Nanobody edits against a DUF982 domain-containing protein from Rhodobacterales

Target sequence: MSIVSRTDAMVECALELLLHDAGPKMDVVKILVNRWPEATGLQLMVALIGAANAIEQVYAVGSPARLDADRAIRRAVLLSLDLYALESRGISPARGRDLLAFWGEEASEAGSDSP

Starting nanobody: QVQLVESGGGLVQAGGSLRLSCAASGRTFSLRSMAWFRQAPGKEREFVAAVNVLLDTDYADSVKGRFTISRDNAKNTVFLQMNSLKPEDTAVYYCAALRGYLDSTDESDYGYWGQGTQVTVSS

In silico complex, binder last:
């Protein structure tokens, strides 16, 4: 029940962000994970791909909106690589909060050994 | 340990051009998504440009049409071609690399940073 409703809300959110003229379209995944930190990686992928497909059903090839749909698909490809990295660490299913933690990790853990 | 090393900064007249380079030092580091940020004196660091592994690019509005980011994956190097420079472009420019693959304008997502290179545009 709530899983289907959450997925529909995520698709609608992604769609609005992608079509918004002044919005930060590059940050659509970050916005989704902050709003739904419990969402699984698969649900996040469905939100991006579902929004892109919705745009493709309405807007003609070559229109500016189709460029945003294409970018959303490519963002889903990049997201899948980060999700794969999390699952390779044994985090399964990976969720939005796991992505936030992954992106925010200290890059210099080895550097803590410096004098 | 991986370091990002910027080069190509300097003093240039308004209307001029500069090309910044950023190379990863370290034999095993594989560049993912790369970005340039800049910080002018007394201001917060701001996003300038990014390029991901799929070669998608993005730019801050203030530099669109004047700056071009590119990458040479064979050399693990990213570039920023800066044309039509203005005094307000004066800043320290930082090369940064994401920890993951999903590119971002948020500096907190960037795990690797260079020391910065000064760009000064005289009026």
């Amino acid at each position: 029940m709530s899983i289907v409703s959450r997925t529909d809300a995520m698709v609608e959110c992604a769609l609005e962000l992608l079509l918004h003229d002044a919005g930060p379209k590059m940050d659509v995944v970050k916005i989704l994970v902050n709003r739904w930190p419990e969402a699984t990686g698969l649900q996040l992928m469905v939100a991006l791909i579902g929004a892109a497909n919705a745009i493709e059903q309405v807007y003609a090839v070559g229109s500016p909106a189709r460029l945003d749909a294409d970018r959303a698909i490519r963002r889903a490809v990049l997201l899948s690589l980060d999700l794969y990295a999390l699952e390779s660490r044994g985090i399964s299913p990976a969720r939005g909060r796991d992505l936030l933690a992954f992106w925010g990790e200290e890059a210099s853990e080895a550097g803590s050994d410096s004098p | 340990q991986v370091q990002l090393v910027e080069s190509g900064g300097g003093l240039v007249q308004a209307g001029g051009s500069l090309r910044l380079s950023c190379a990863a030092s370290g034999r095993t580091f594989s560049l993912r998504s790369m970005a340039w940020f800049r910080q002018a004196p007394g201001k917060e660091r701001e996003f300038v440009a990014a390029v991901n592994v799929l070669l998608d690019t993005d730019y801050a509005d203030s530099v669109k049409g004047r700056f071009t980011i590119s990458r040479d994956n064979a050399k693990n190097t990213v570039f920023l071609q800066m044309n039509s420079l203005k005094p307000e472009d004066t800043a320290v420019y930082y090369c940064a690399a994401l920890r993951g693959y999903l590119d971002s304008t948020d500096e907190s997502d960037y795990g690797y940073w260079g020391q910065g290179t000064q760009v000064t545009v005289s009026s």

The site on this DUF982 protein is mostly helical. Target R71, R74 and R75 form a basic patch beside hydrophobic L78 and L81 and acidic D82, with target segments M26–K30 and F102–E106 nearby. Every statement about binding here comes from computed structures and outcomes, not measurements.

Numbering is sequential along each chain, and residues belong to the binder unless assigned to the target. Each mutant is compared with the template, the best design so far.

1. L55G removes a CDR2 side chain that has no steady target contact. Predicted affinity stands above that of the starting design, and this mutant becomes the template. G55 makes no contact either, but D56 gains a salt bridge to target R71 and D58 one to target R75. Glycine may let the loop position these aspartates better.

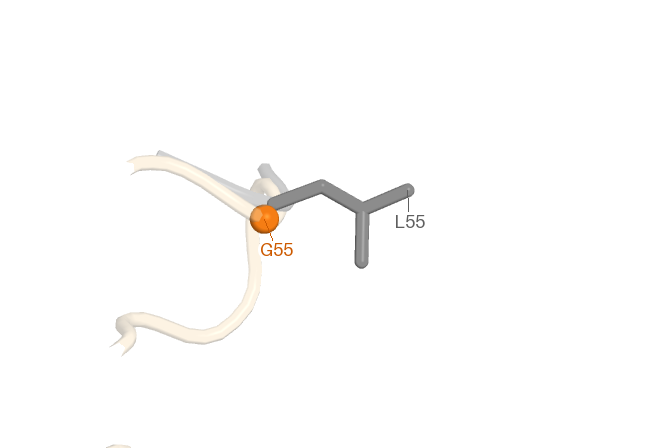
L55G, with no target residue close enough to draw; close-ups show old side chains in gray, new ones in orange and target residues in blue. Each close-up shows one of several predicted models, with close polar atoms joined by dashes; the text follows the consensus of the predictions, so the two can differ.

2. D109G removes a CDR3 aspartate that pairs with target K30 and rests against target W103. Introducing it decreases predicted affinity. Glycine keeps neither contact, and D56 loses target R71, so the cost probably lies in lost charge pairing.

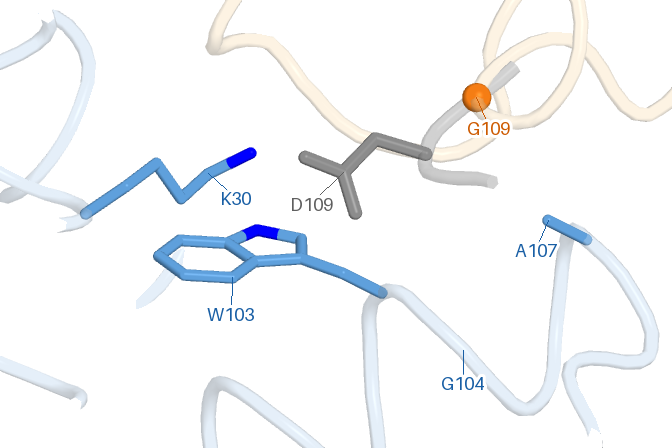
D109G beside target K30 and W103.

3. R99E reverses the charge of a CDR3 residue that hydrogen-bonds to the backbone of target W103 and E105. Checked in silico, it looks like a downgrade. Glutamate cannot donate those bonds and sits near target E105, which probably repels it.

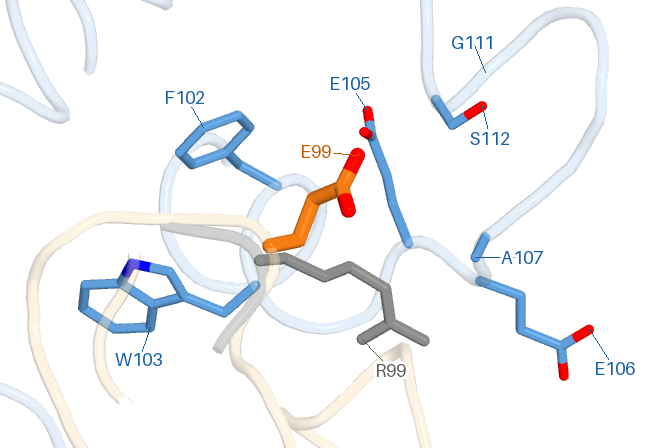
R99E beside target W103, E105 and E106.

4. R99Y replaces the same backbone-binding arginine with an aromatic ring. Predicted binding is far down against the template. No reliable pose emerges, but both substitutions suggest that this spot prefers a flexible, positive hydrogen-bond donor.

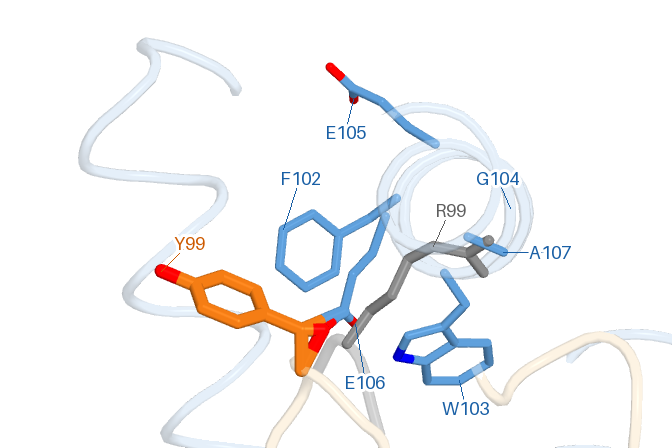
R99Y beside target F102, W103 and E105.

5. Consider D56E, which lengthens the CDR2 aspartate bridging target R71 and R74. It greatly worsens modelled binding and leaves the binder's placement uncertain. Since the charge is unchanged, the reach of the carboxylate probably matters.

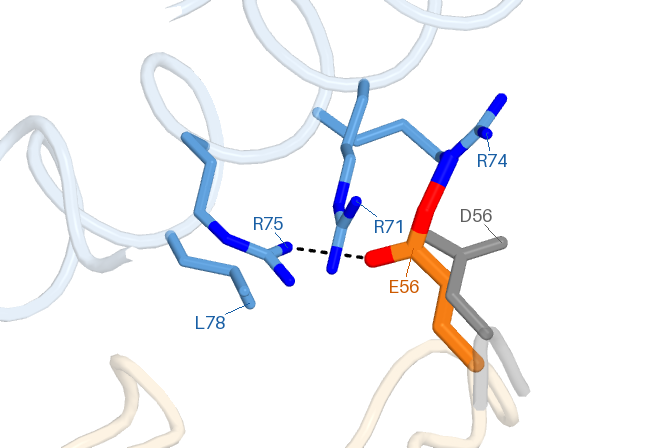
D56E beside target R71, R74 and R75.

6. R99Y+D109S changes the CDR3 residues that engage target W103, E105 and K30. Predicted affinity stands far below the template's, with no dependable pose. R99Y alone already does this, so the effect of D109S is unknown.

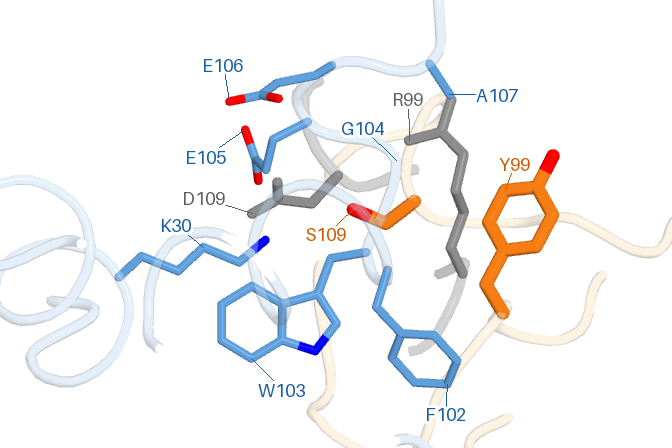
R99Y+D109S beside target K30, W103 and E105.

7. D103L+T105N alters two CDR3 residues lying against target M26: D103 pairs with target R75, and T105 hydrogen-bonds to target D27. Introducing them sharply decreases predicted affinity, and the complex cannot be modelled with confidence. Losing an acid beside the basic patch is a plausible cause, though neither edit is tested alone.

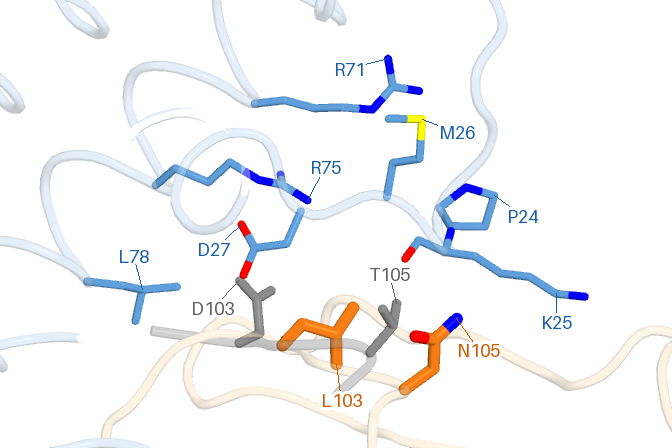
D103L+T105N beside target M26, D27 and R75.

8. L54E puts an acid in place of a CDR2 leucine that lies against target R74 and L78. Checked in silico, it looks like a major downgrade. The pose is unresolved, but nonpolar contact with the target's leucine and arginine stem may matter more here than an extra charge.

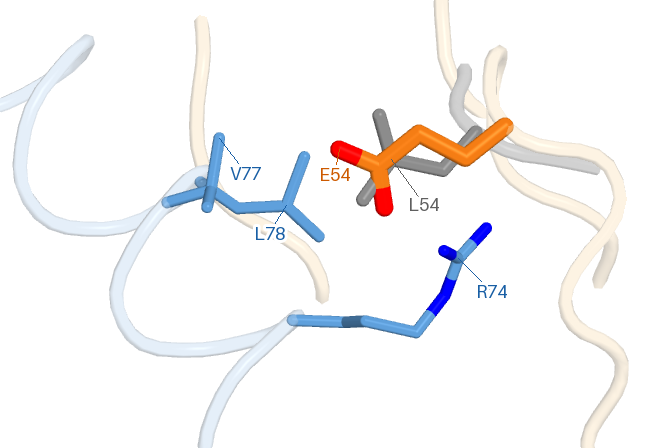
L54E laid onto the template's pose, beside target R74, V77 and L78.

9. S104K lengthens a CDR3 residue that only grazes target M26, D27 and K30. Predicted binding is down against the template. The lysine pairs with target D27 and reaches target W103, but it also approaches the like charge of target R75, and the pose shifts. Contacts lost at F47, L54 and D56 may help outweigh the new salt bridge.

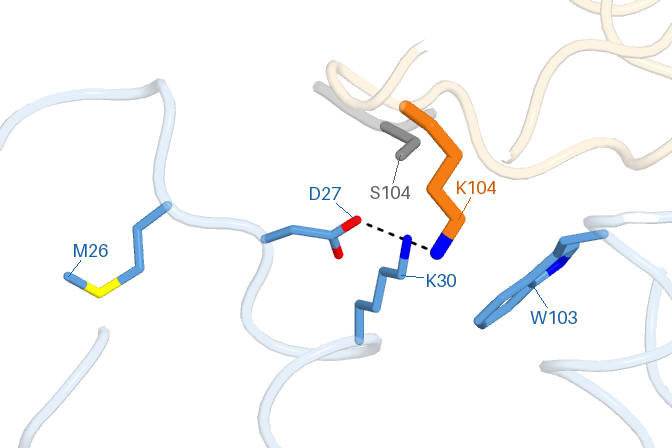
S104K beside target D27, K30 and W103.

10. Consider S104Y, which puts a ring at the same lightly engaged position. It greatly worsens predicted binding, and no trustworthy pose results. Together with the lysine, this suggests there is room only for a small side chain.

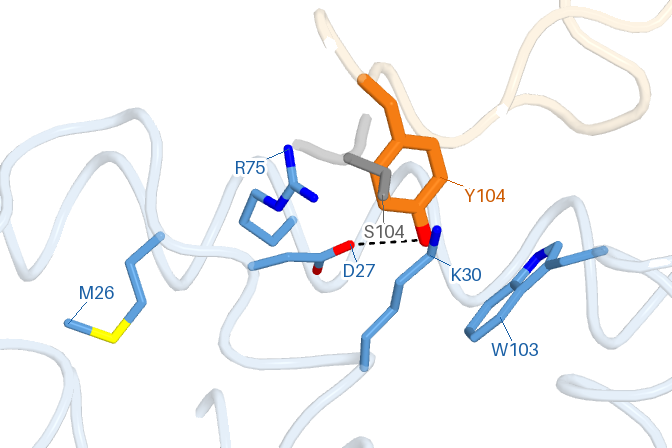
S104Y beside target M26, K30, R75 and W103.

11. N52W+Y112L enlarges a CDR2 residue resting on target L78 and trims a CDR3 residue that brushes target A107. Predicted affinity stands far below the template's, and the binding geometry is uncertain. Tryptophan may crowd the target helix, but the two effects cannot be separated.

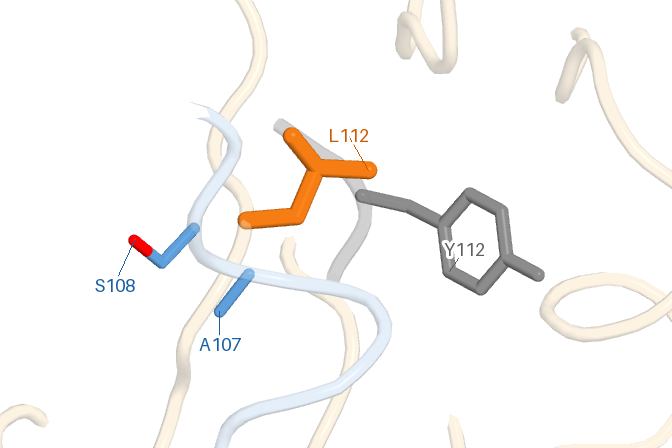
Y112L beside target A107 and S108.

12. Y101F removes the hydroxyl from a CDR3 residue that contacts target L81 and makes a backbone hydrogen bond with target D82. Introducing it sharply decreases predicted affinity. Both contacts survive, yet the pose shifts, separating F47 from target M26 and D56 from target R71. The local contacts do not explain so large a loss.

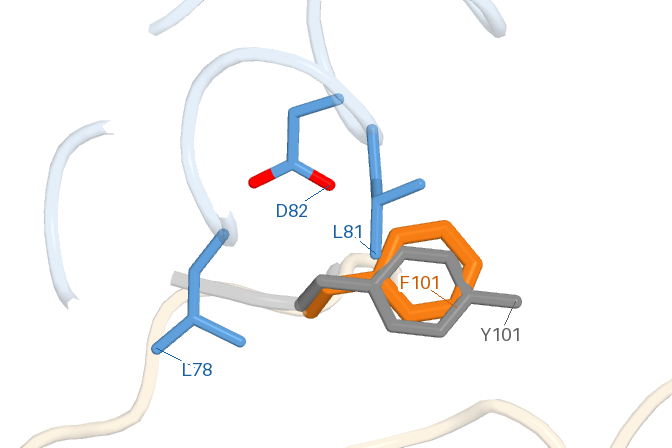
Y101F beside target L78, L81 and D82.

13. L31R+S108K adds positive charge at a CDR1 position without steady contact and a CDR3 position that skims target W103 and G104. Checked in silico, the pair looks like an upgrade, and both edits join the template. Neither residue gains a contact, although L102 now meets target L78. Long-range attraction to the target's acidic tail is possible, but neither edit can be credited individually.

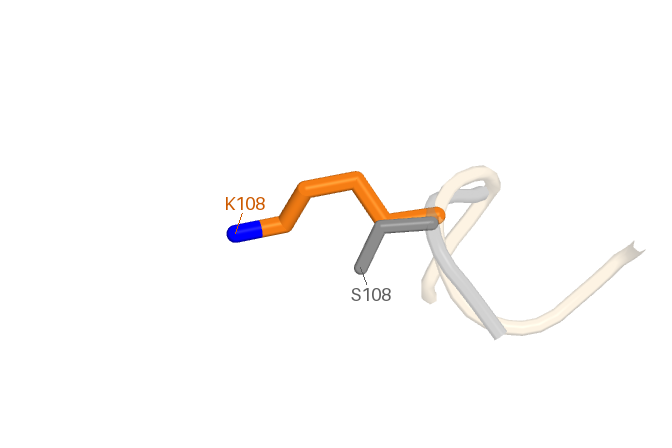
S108K, with no target residue close enough to draw.

14. Y101F+T105I removes two CDR3 hydroxyls, from the tyrosine against target L78 and L81 and the threonine bonded to target D27. Predicted binding is down against the template. F101 keeps its contacts, while I105 touches target P24 and M26 but loses the hydrogen bonds. That loss may contribute, though Y101F alone is already harmful on the earlier template.

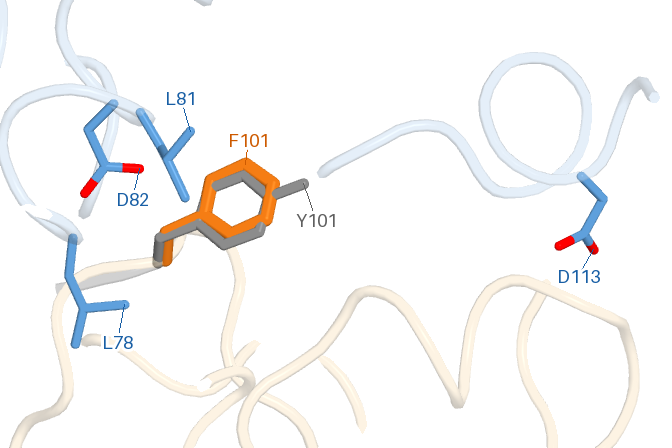
Y101F beside target L78, L81, D82 and D113.

15. Consider L98T, which puts a smaller, polar residue at a CDR3 position with no lasting target contact. It improves predicted binding and is carried forward. T98 also stays off the target, and L102 loses its contact with target R75. The contacts do not explain the gain, which might come from the shape of the loop.

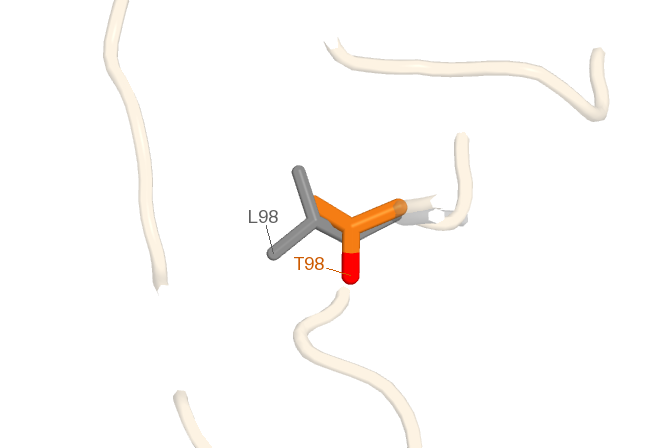
L98T, with no target residue near enough to show.

16. T28S+T105V changes a CDR1 threonine that grazes target D113 and the CDR3 threonine bonded to target D27. Predicted affinity stands below the template's. S28 has no steady contact, V105 only brushes target P24, and a shifted pose takes D56 and T57 off target R71. Valine resembles threonine in shape, so the missing hydroxyl is a likely cause, although T28S may contribute.

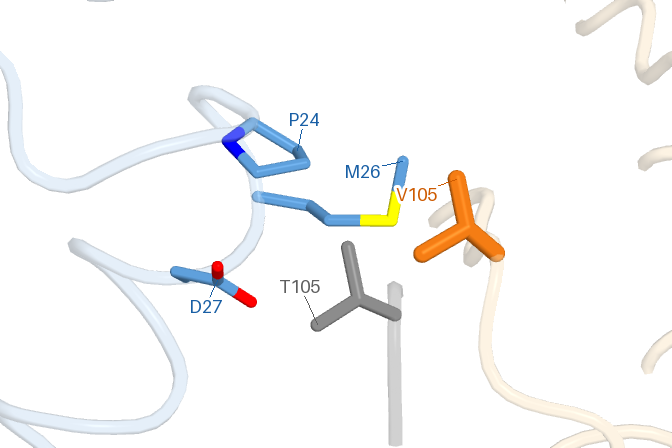
T105V beside target P24, M26 and D27.

17. G100E adds an acidic side chain where CDR3 lightly touches target D82 and F102. Introducing it greatly decreases predicted affinity. E100 reaches target W103, but L54 loses its backbone hydrogen bond with target R74 and D56 its salt bridge to target R71. The loop may need glycine's small size or flexibility, and target D82 may repel the acid.

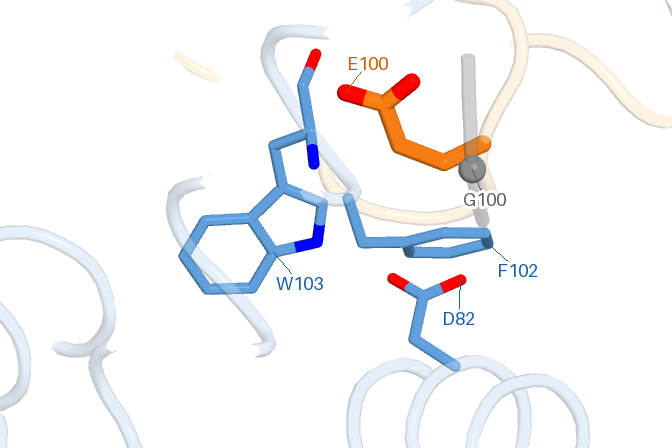
G100E beside target D82, F102 and W103.

18. Y112W enlarges a CDR3 ring in marginal contact with target D113. Checked in silico, it looks like a wash, and the template stays as it is. W112 makes no steady contact, so it probably lies too far out to matter much.

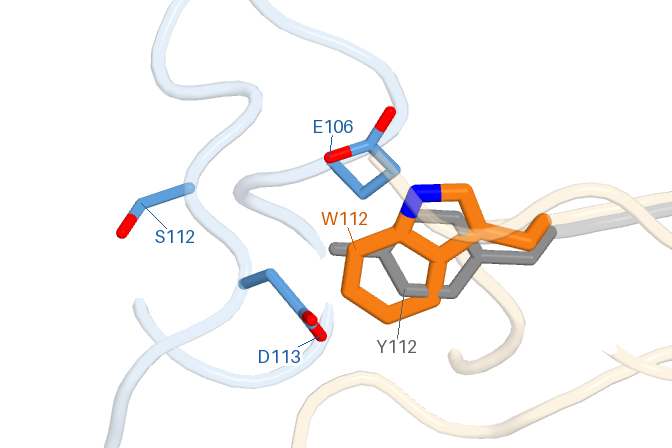
Y112W beside target E106, S112 and D113.

The best design carries L31R+L55G+L98T+S108K and is predicted to bind far better than the start, with a confidently modelled interface.

Final sequence: QVQLVESGGGLVQAGGSLRLSCAASGRTFSRRSMAWFRQAPGKEREFVAAVNVLGDTDYADSVKGRFTISRDNAKNTVFLQMNSLKPEDTAVYYCAATRGYLDSTDEKDYGYWGQGTQVTVSS

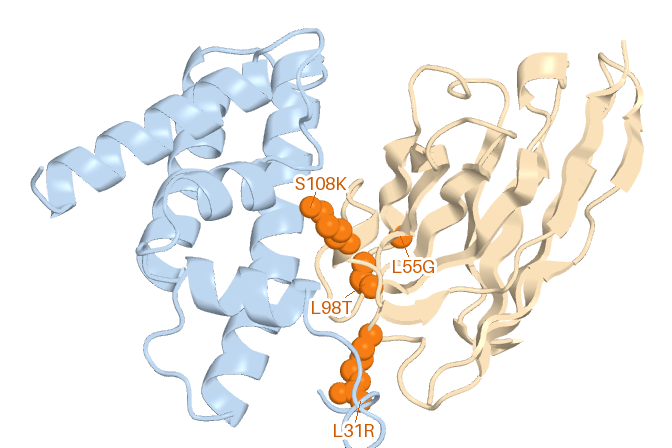
The final complex, with the target in pale blue, the binder in pale orange and the side chains that differ from the start as orange spheres.

The predictions favor a binder that meets the target's positive charges with aspartates: D56, D58 and D103 at the arginine patch, and D106 and D109 at target K30. L54, Y101 and L102 supply nonpolar contact around target L78, with the latter two also making backbone hydrogen bonds to target D82. Arginine is favored at binder position 99, beside target E105, and threonine appears best suited at binder position 105, where it bonds to target D27.

The predicted gains come from positions with little or no direct contact, so these look like the best places to explore. The models disfavor bulk at binder position 104, acids at 54, 99 or 100, a longer acid at 56, and loss of the D109 side chain or the Y101 hydroxyl.